Pairing with an exposed strand: a binder for a TPM domain

Let us start with an arginine. It sits on a strand of the target, its long charged arm within reach of both an aromatic ring and acidic side chains on the binder. The target is a TPM domain-containing protein from Ignavibacteriota, and the binder is a minibinder of 81 residues. Nothing here was tested at the bench: the structures and the effects on binding are all computed.

The target's sequence: MPTDGGPVQLNHYERNTMLLRTNPLRKVLSQRDLDDIAHAIRRAESRTAGEIRVSIHMHRHRRERGLSLQELALHEFHRLGMEKTRDRTGVLLYLLFAERQFHIAADEGIHKRVEDGTWDRIAEEMSRNFHGGRFRDGIIHGVRRVGEVLSAHVPRRPDDTNELPDKVNVD

The starting binder's sequence: MSEDVFVLLAIKPEGDGMPHISAFWSDDLEELKKTLKKEIKEVIKEYKGKVDIEVVGAEEGTREELKEFVKELTKEVKEEL

That arginine is the target's R100. In the starting model, the binder's W25 lay against it and paired with it backbone to backbone, while the binder's D27 and E31 formed salt bridges with it. From there the binder's second strand, residues 19 to 25, ran alongside the target strand that continues through F102 and I104 to A106. The binder's first helix covered the target around S68 to E71, and its first strand faced the target helices carrying D120, E124 and S127. Each candidate below was built on the template, meaning the best design so far.

The first candidate carried S22H + A23Q, both on the binder's second strand. S22 had hydrogen-bonded to the target's H103, and A23 had paired with the backbone of F102 and touched its ring. Binding was evaluated for S22H + A23Q, which hurt predicted binding badly, so the template stood. The model found no dependable placement, so there are no new contacts to read. Two bulkier side chains may have been too much for this strand, though the pair cannot say which mattered.

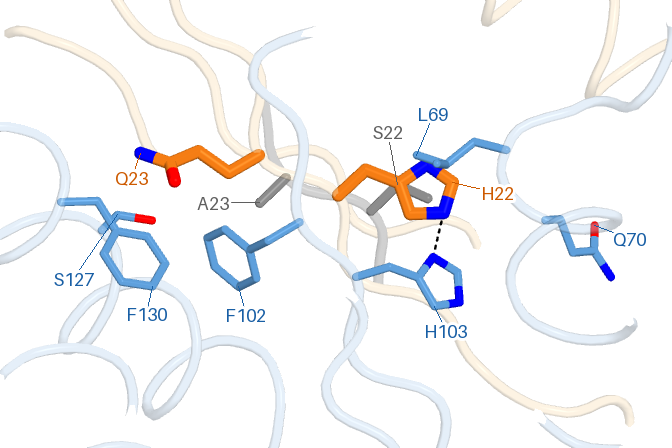
Close-up of S22H and A23Q, with the old side chains in gray, the new ones in orange and the target's L69, Q70, F102, H103, S127 and F130 in blue. Dashes in these pictures mark polar contacts in a single prediction; the text goes by what most predictions agree on, which may be fewer bonds.

Next came F6Y + E46D. On the binder's first strand, F6 lay against the target's E124 and S127; on its first helix, E46 hydrogen-bonded to S68 while sitting close to E71, a like charge. If you made F6Y + E46D in this binder, predicted binding stayed put, and neither replacement was kept. Y6 added a hydrogen bond to E124 and contact with H131, while D46 kept its predecessor's contacts. The tyrosine's extra polar contact probably brought little net gain in a place already filled by an aromatic ring.

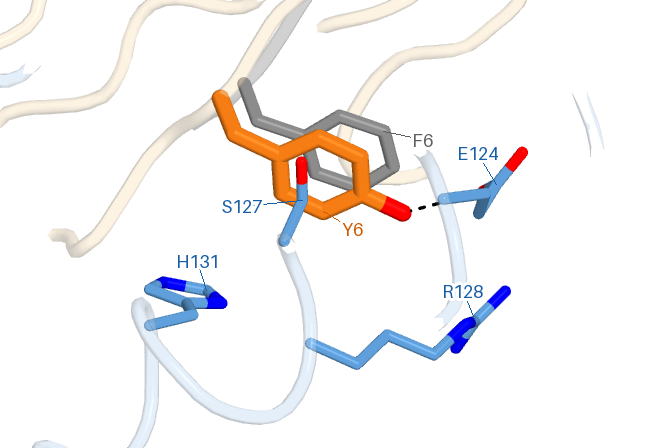
Close-up of F6Y, with the target's E124, S127, R128 and H131.

The third candidate was V43L, alone, on the binder's first helix. V43 had only grazed the target's S68. The interface with the target after V43L was plausibly more stable, a plain predicted gain, and L43 entered the template. The leucine lay against both S68 and Q70, and nearby E46 gained a side-chain hydrogen bond to the backbone of S68. The likely reason is reach: leucine is longer than valine and could cover more of the target.

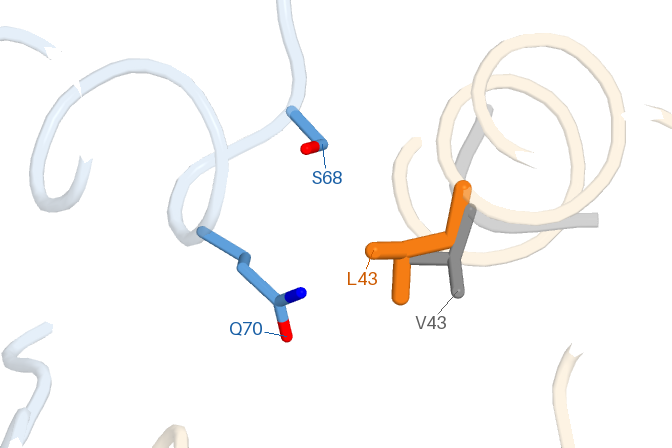
Close-up of V43L, with the target's S68 and Q70.

V5G + A23M followed. V5, on the first strand, had made slight contact with the target's H131; A23 still paired with F102. The V5G + A23M change hurt predicted binding, and by a large margin, so the template was unchanged. Again the model settled on no trustworthy placement. A long methionine at 23 may have crowded the strand, but glycine at 5 could equally have loosened its own, and the two were not separated.

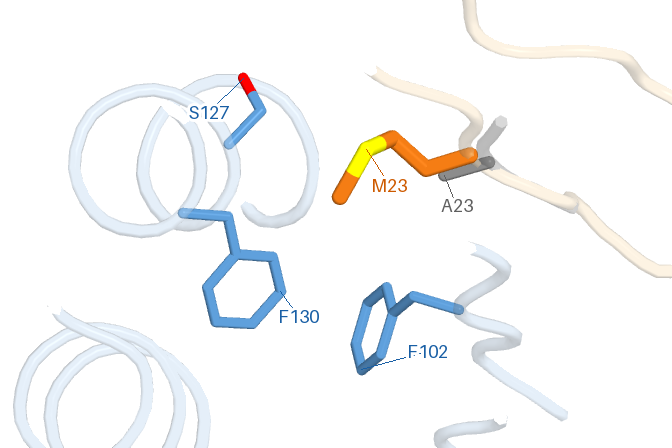
Close-up of A23M, with the target's F102, S127 and F130.

The next candidate paired K38Y + E46K on the first helix. K38 had brushed the target's R65, and E46 held S68 through hydrogen bonds while facing the like charge of E71. Binding was evaluated for K38Y + E46K, which neither helped nor hurt predicted binding; the template stayed. Y38 hydrogen-bonded to the backbone of G66 and L67, and K46 lay against E71 but lost the bonds to S68. A plausible reading is a trade, with a better-matched charge and a new tyrosine contact offsetting the lost hydrogen bonds.

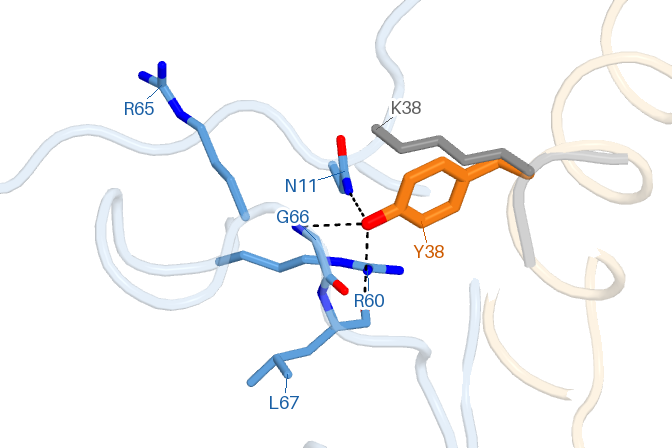
Close-up of K38Y, with the target's N11, R60, R65, G66 and L67.

L43Q + V56Q put glutamine at two greasy positions. L43 covered the target's S68 and Q70, and V56, on the binder's third strand, sat against D120. If you made L43Q + V56Q, predicted binding went down a long way, and both replacements were dropped. Q43 held no lasting contact, Q56 only skimmed E124, and the binder's L8, I11 and F24 each lost a neighbor. Swapping greasy side chains for polar ones probably weakened the packing, although the share of each is unknown.

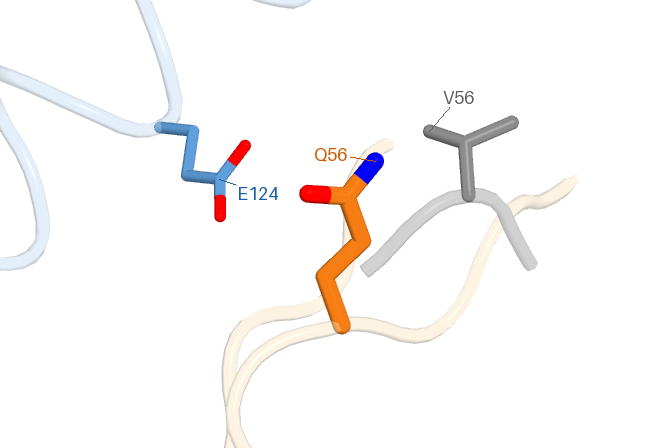
Close-up of V56Q, with the old binder laid onto the new pose and the target's E124.

Then L8V + S22L. L8, on the first strand, nestled against the target's A123 and E124; S22 kept its hydrogen bond to H103. The interface with the target after L8V + S22L was plausibly less stable, by a large predicted margin, and the template held. V8 kept the same neighbors. L22 touched L69, Q101 and H103 but gave up the hydrogen bond, while the binder's E39 lost its salt bridge with R60 and drew near E99, a like charge. That unfavorable exchange of charges may explain part of the loss; the pair leaves the cause open.

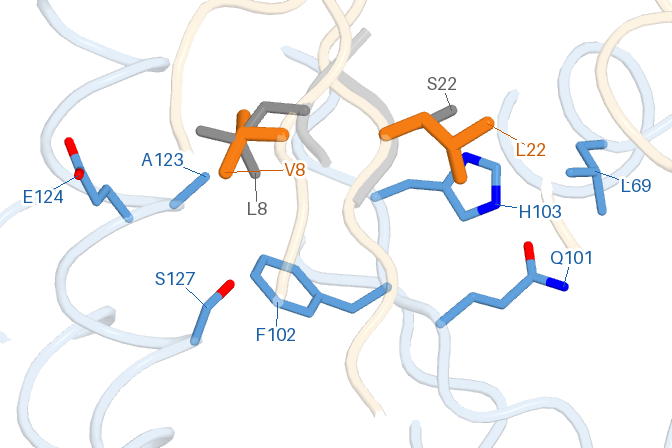
Close-up of L8V and S22L, with the target's L69, Q101, F102, H103, A123, E124 and S127.

I21L was tried alone. I21, in the middle of the second strand, paired through its backbone with the target's H103 and I104 and leaned its side chain on W119. The I21L change hurt predicted binding severely, so isoleucine stayed. Yet L21 kept all of those contacts and added D120. The contacts do not explain so large a drop; the different branching of the two side chains, equal in size, may matter here.

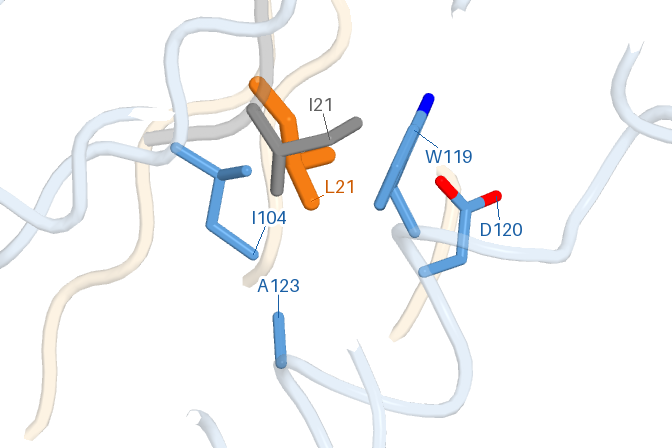
Close-up of I21L, with the target's I104, W119, D120 and A123.

E42A, another single replacement, was on the first helix. E42 lay against the target's G66 and S68, with no salt bridge or hydrogen bond to either. Binding was evaluated for E42A, which plainly helped predicted binding, and A42 joined the template. The alanine still touched S68 and let go of G66. Probably the glutamate's charge had found no partner here, so a small neutral side chain cost less.

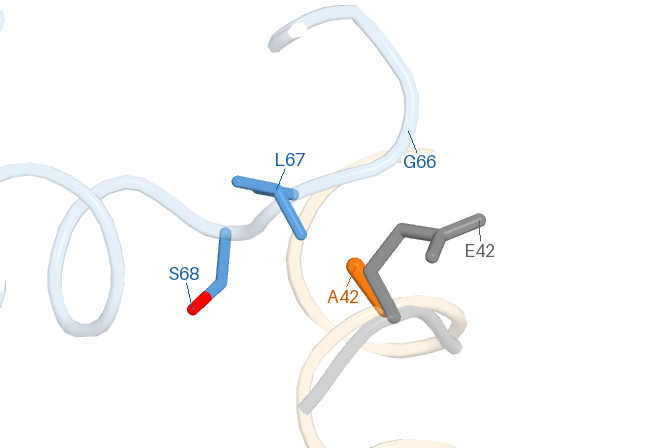
Close-up of E42A, with the target's G66, L67 and S68.

V56I + E59D came next. V56 sat against the target's D120, and E59, in a loop, had slight contact with R128. If you made V56I + E59D, predicted binding went down, a plain loss, and the template did not change. I56 kept D120 as its neighbor, while D59 drifted from R128 to skim H131. The shorter aspartate may reach R128's positive charge less well, but this pair alone cannot assign the blame.

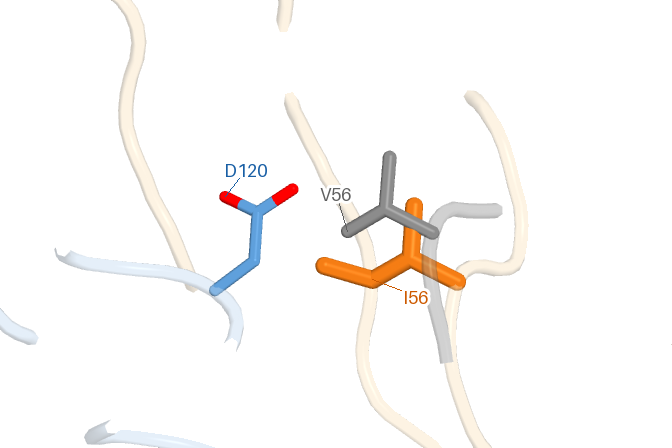
Close-up of V56I, with the target's D120.

E39P + E59D revisited that loop and added a change on the first helix. E39 formed a salt bridge with the target's R60, lay against S68 and L69, and hydrogen-bonded to the backbone of L69; E59 still brushed R128. The interface with the target after E39P + E59D was plausibly less stable, again a plain loss, and neither was kept. P39 merely grazed Q101, and hydrogen bonds from E46 and Y47 disappeared too. Losing a charge that matched R60 is a likely cause, with E59D possibly adding to it.

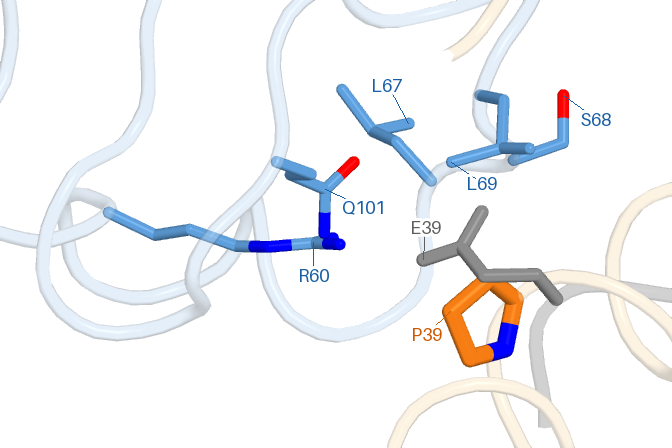
Close-up of E39P, with the target's R60, L67, S68, L69 and Q101.

S22A + A23G returned to the second strand. S22 hydrogen-bonded to the target's H103; A23 paired with the backbone of F102 and touched its ring. The S22A + A23G change plainly helped predicted binding, and both entered the template. A22 made only light contact, G23 kept the backbone pairing, and the binder's L8, I11 and P13 gained contact with F102, L69 and Q70. Smaller side chains may have allowed a closer fit, though the two were not tested apart.

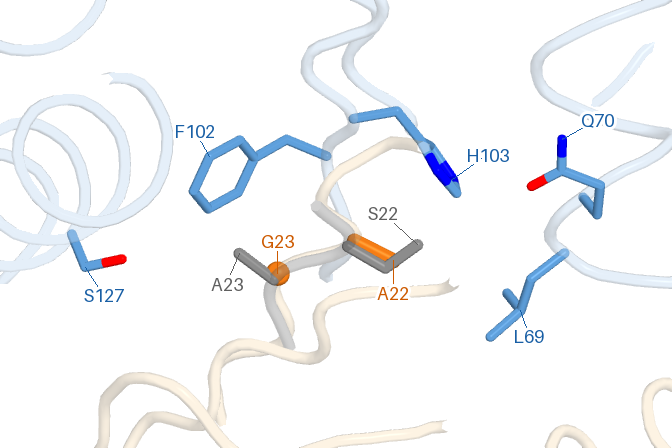
Close-up of S22A and A23G, with the target's L69, Q70, F102, H103 and S127.

G17P altered the loop just before that strand. G17 had no lasting contact with the target. Binding was evaluated for G17P, which hurt predicted binding badly, so glycine stayed. P17 skimmed E108 and H111, but the contacts that L8, I11 and P13 had just gained were lost. Proline is far stiffer than glycine, and the loop probably could not absorb that without shifting the binder.

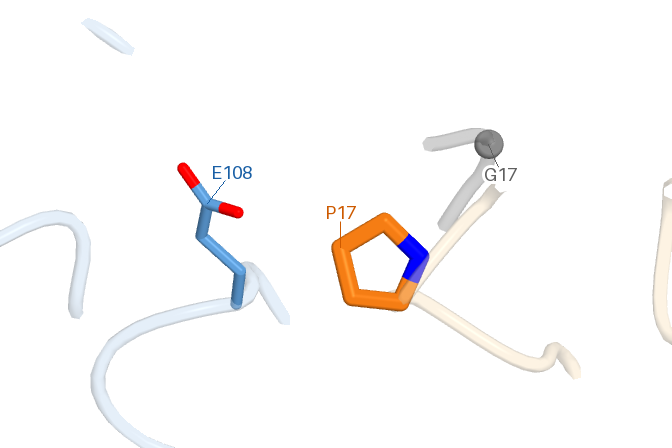
Close-up of G17P, with the old binder laid onto the new pose and the target's E108.

A22S, alone, put serine back at 22, where alanine had lightly touched the target's L69, F102 and H103. If you made A22S, predicted binding went down, plainly, and alanine stayed in the template. S22 recovered its hydrogen bond to H103, but I11 and P13 drew away from L69 and Q70. One hydrogen bond perhaps did not repay that lost packing.

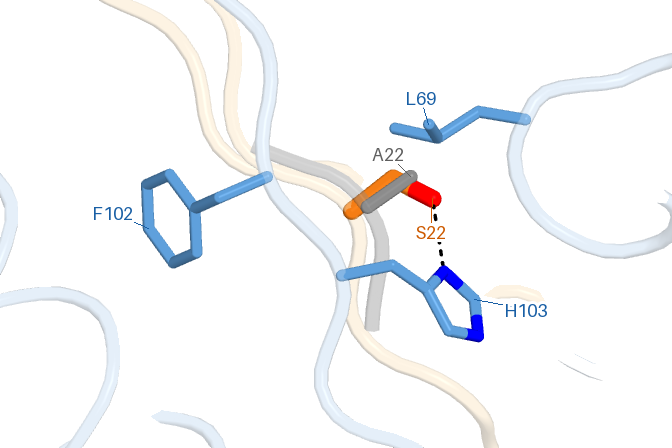
Close-up of A22S, with the target's L69, F102 and H103.

P19A + A22S tried the same serine with a second replacement at the start of the strand. P19 had leaned on the target's H111; A22 had its light contacts. The interface with the target after P19A + A22S was plausibly more stable, a plain predicted gain, and both entered the template. A19 paired backbone to backbone with A106 and touched H111 and W119, while S22 again bonded to H103. Since A22S alone had lost ground, P19A probably brought the gain: proline lacks the backbone N–H that strand pairing commonly uses.

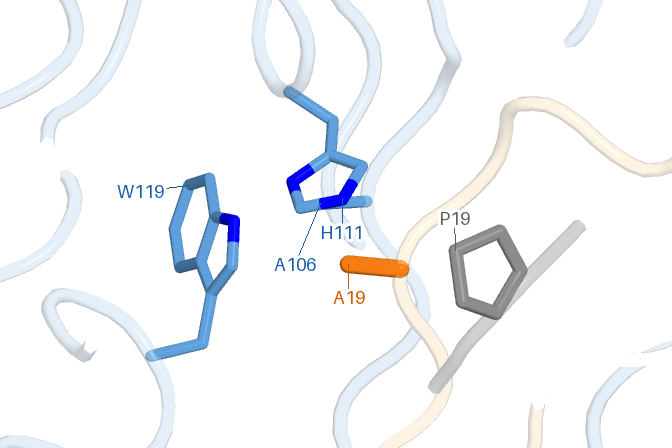
Close-up of P19A, with the target's A106, H111 and W119.

V56I was then tried by itself, with V56 still against the target's D120. The V56I change was neutral for predicted binding, and valine stayed. I56 met the same D120, while the binder's D4 lost its hydrogen bond to H131. The slightly larger side chain seems to have found nothing more to cover. It also casts more suspicion on E59D for the earlier loss, although the template had changed in between.

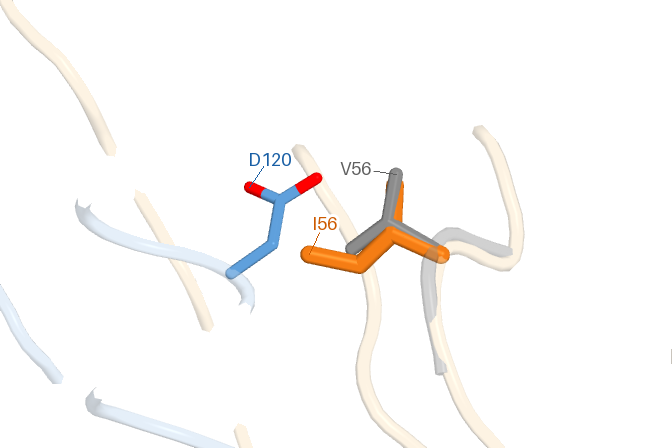
Close-up of V56I, with the target's D120.

The best design overall was therefore the P19A + A22S candidate. It differs from the start by P19A, A23G, E42A and V43L, with serine back at 22, and is predicted to bind far better than the starting design.

The final binder's sequence: MSEDVFVLLAIKPEGDGMAHISGFWSDDLEELKKTLKKEIKALIKEYKGKVDIEVVGAEEGTREELKEFVKELTKEVKEEL

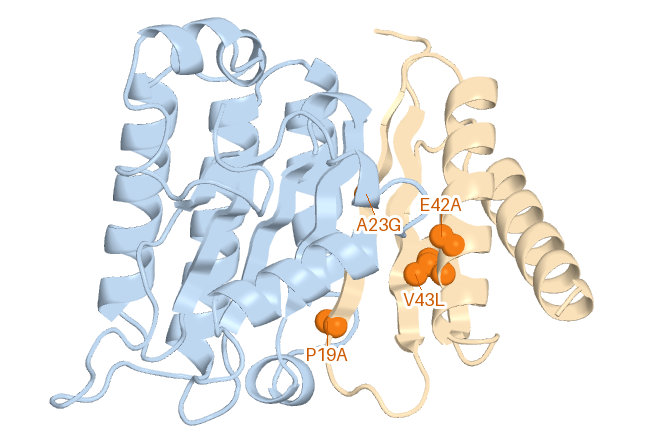
The whole final complex, with the target in pale blue, the binder in pale orange and the side chains that differ from the start as orange spheres.

So what does this target want from a binder? Above all, the predictions favor a strand laid along its own strand from R100 to A106. Binder positions 19, 21, 23 and 25 carry that pairing. Position 19 wants a residue that can pair, as alanine did and proline did not. Position 21 wants isoleucine, since even leucine fared far worse. Position 23 appears to want something very small, though every test there came with a partner. Position 22 depends on its surroundings: alanine was better beside P19, serine served well beside A19, and the larger histidine and leucine appeared only in failing pairs. W25 was never varied, but its broad contact around R100 and F102 argues for keeping it.

On the first helix, the predictions favor leucine at 43, against the target's S68 and Q70, and small, neutral alanine at 42. Glutamate at 39 suits the positive charge of R60. Position 46 tolerated aspartate and lysine, each tested with a partner. Across the site, valine at 56 is enough, and glutamate at 59, near R128, looks safer than aspartate. What to avoid, on these predictions, is proline in the loop at 17, bulk at 22 and 23, and, less certainly, glutamine in place of the greasy side chains at 43 and 56.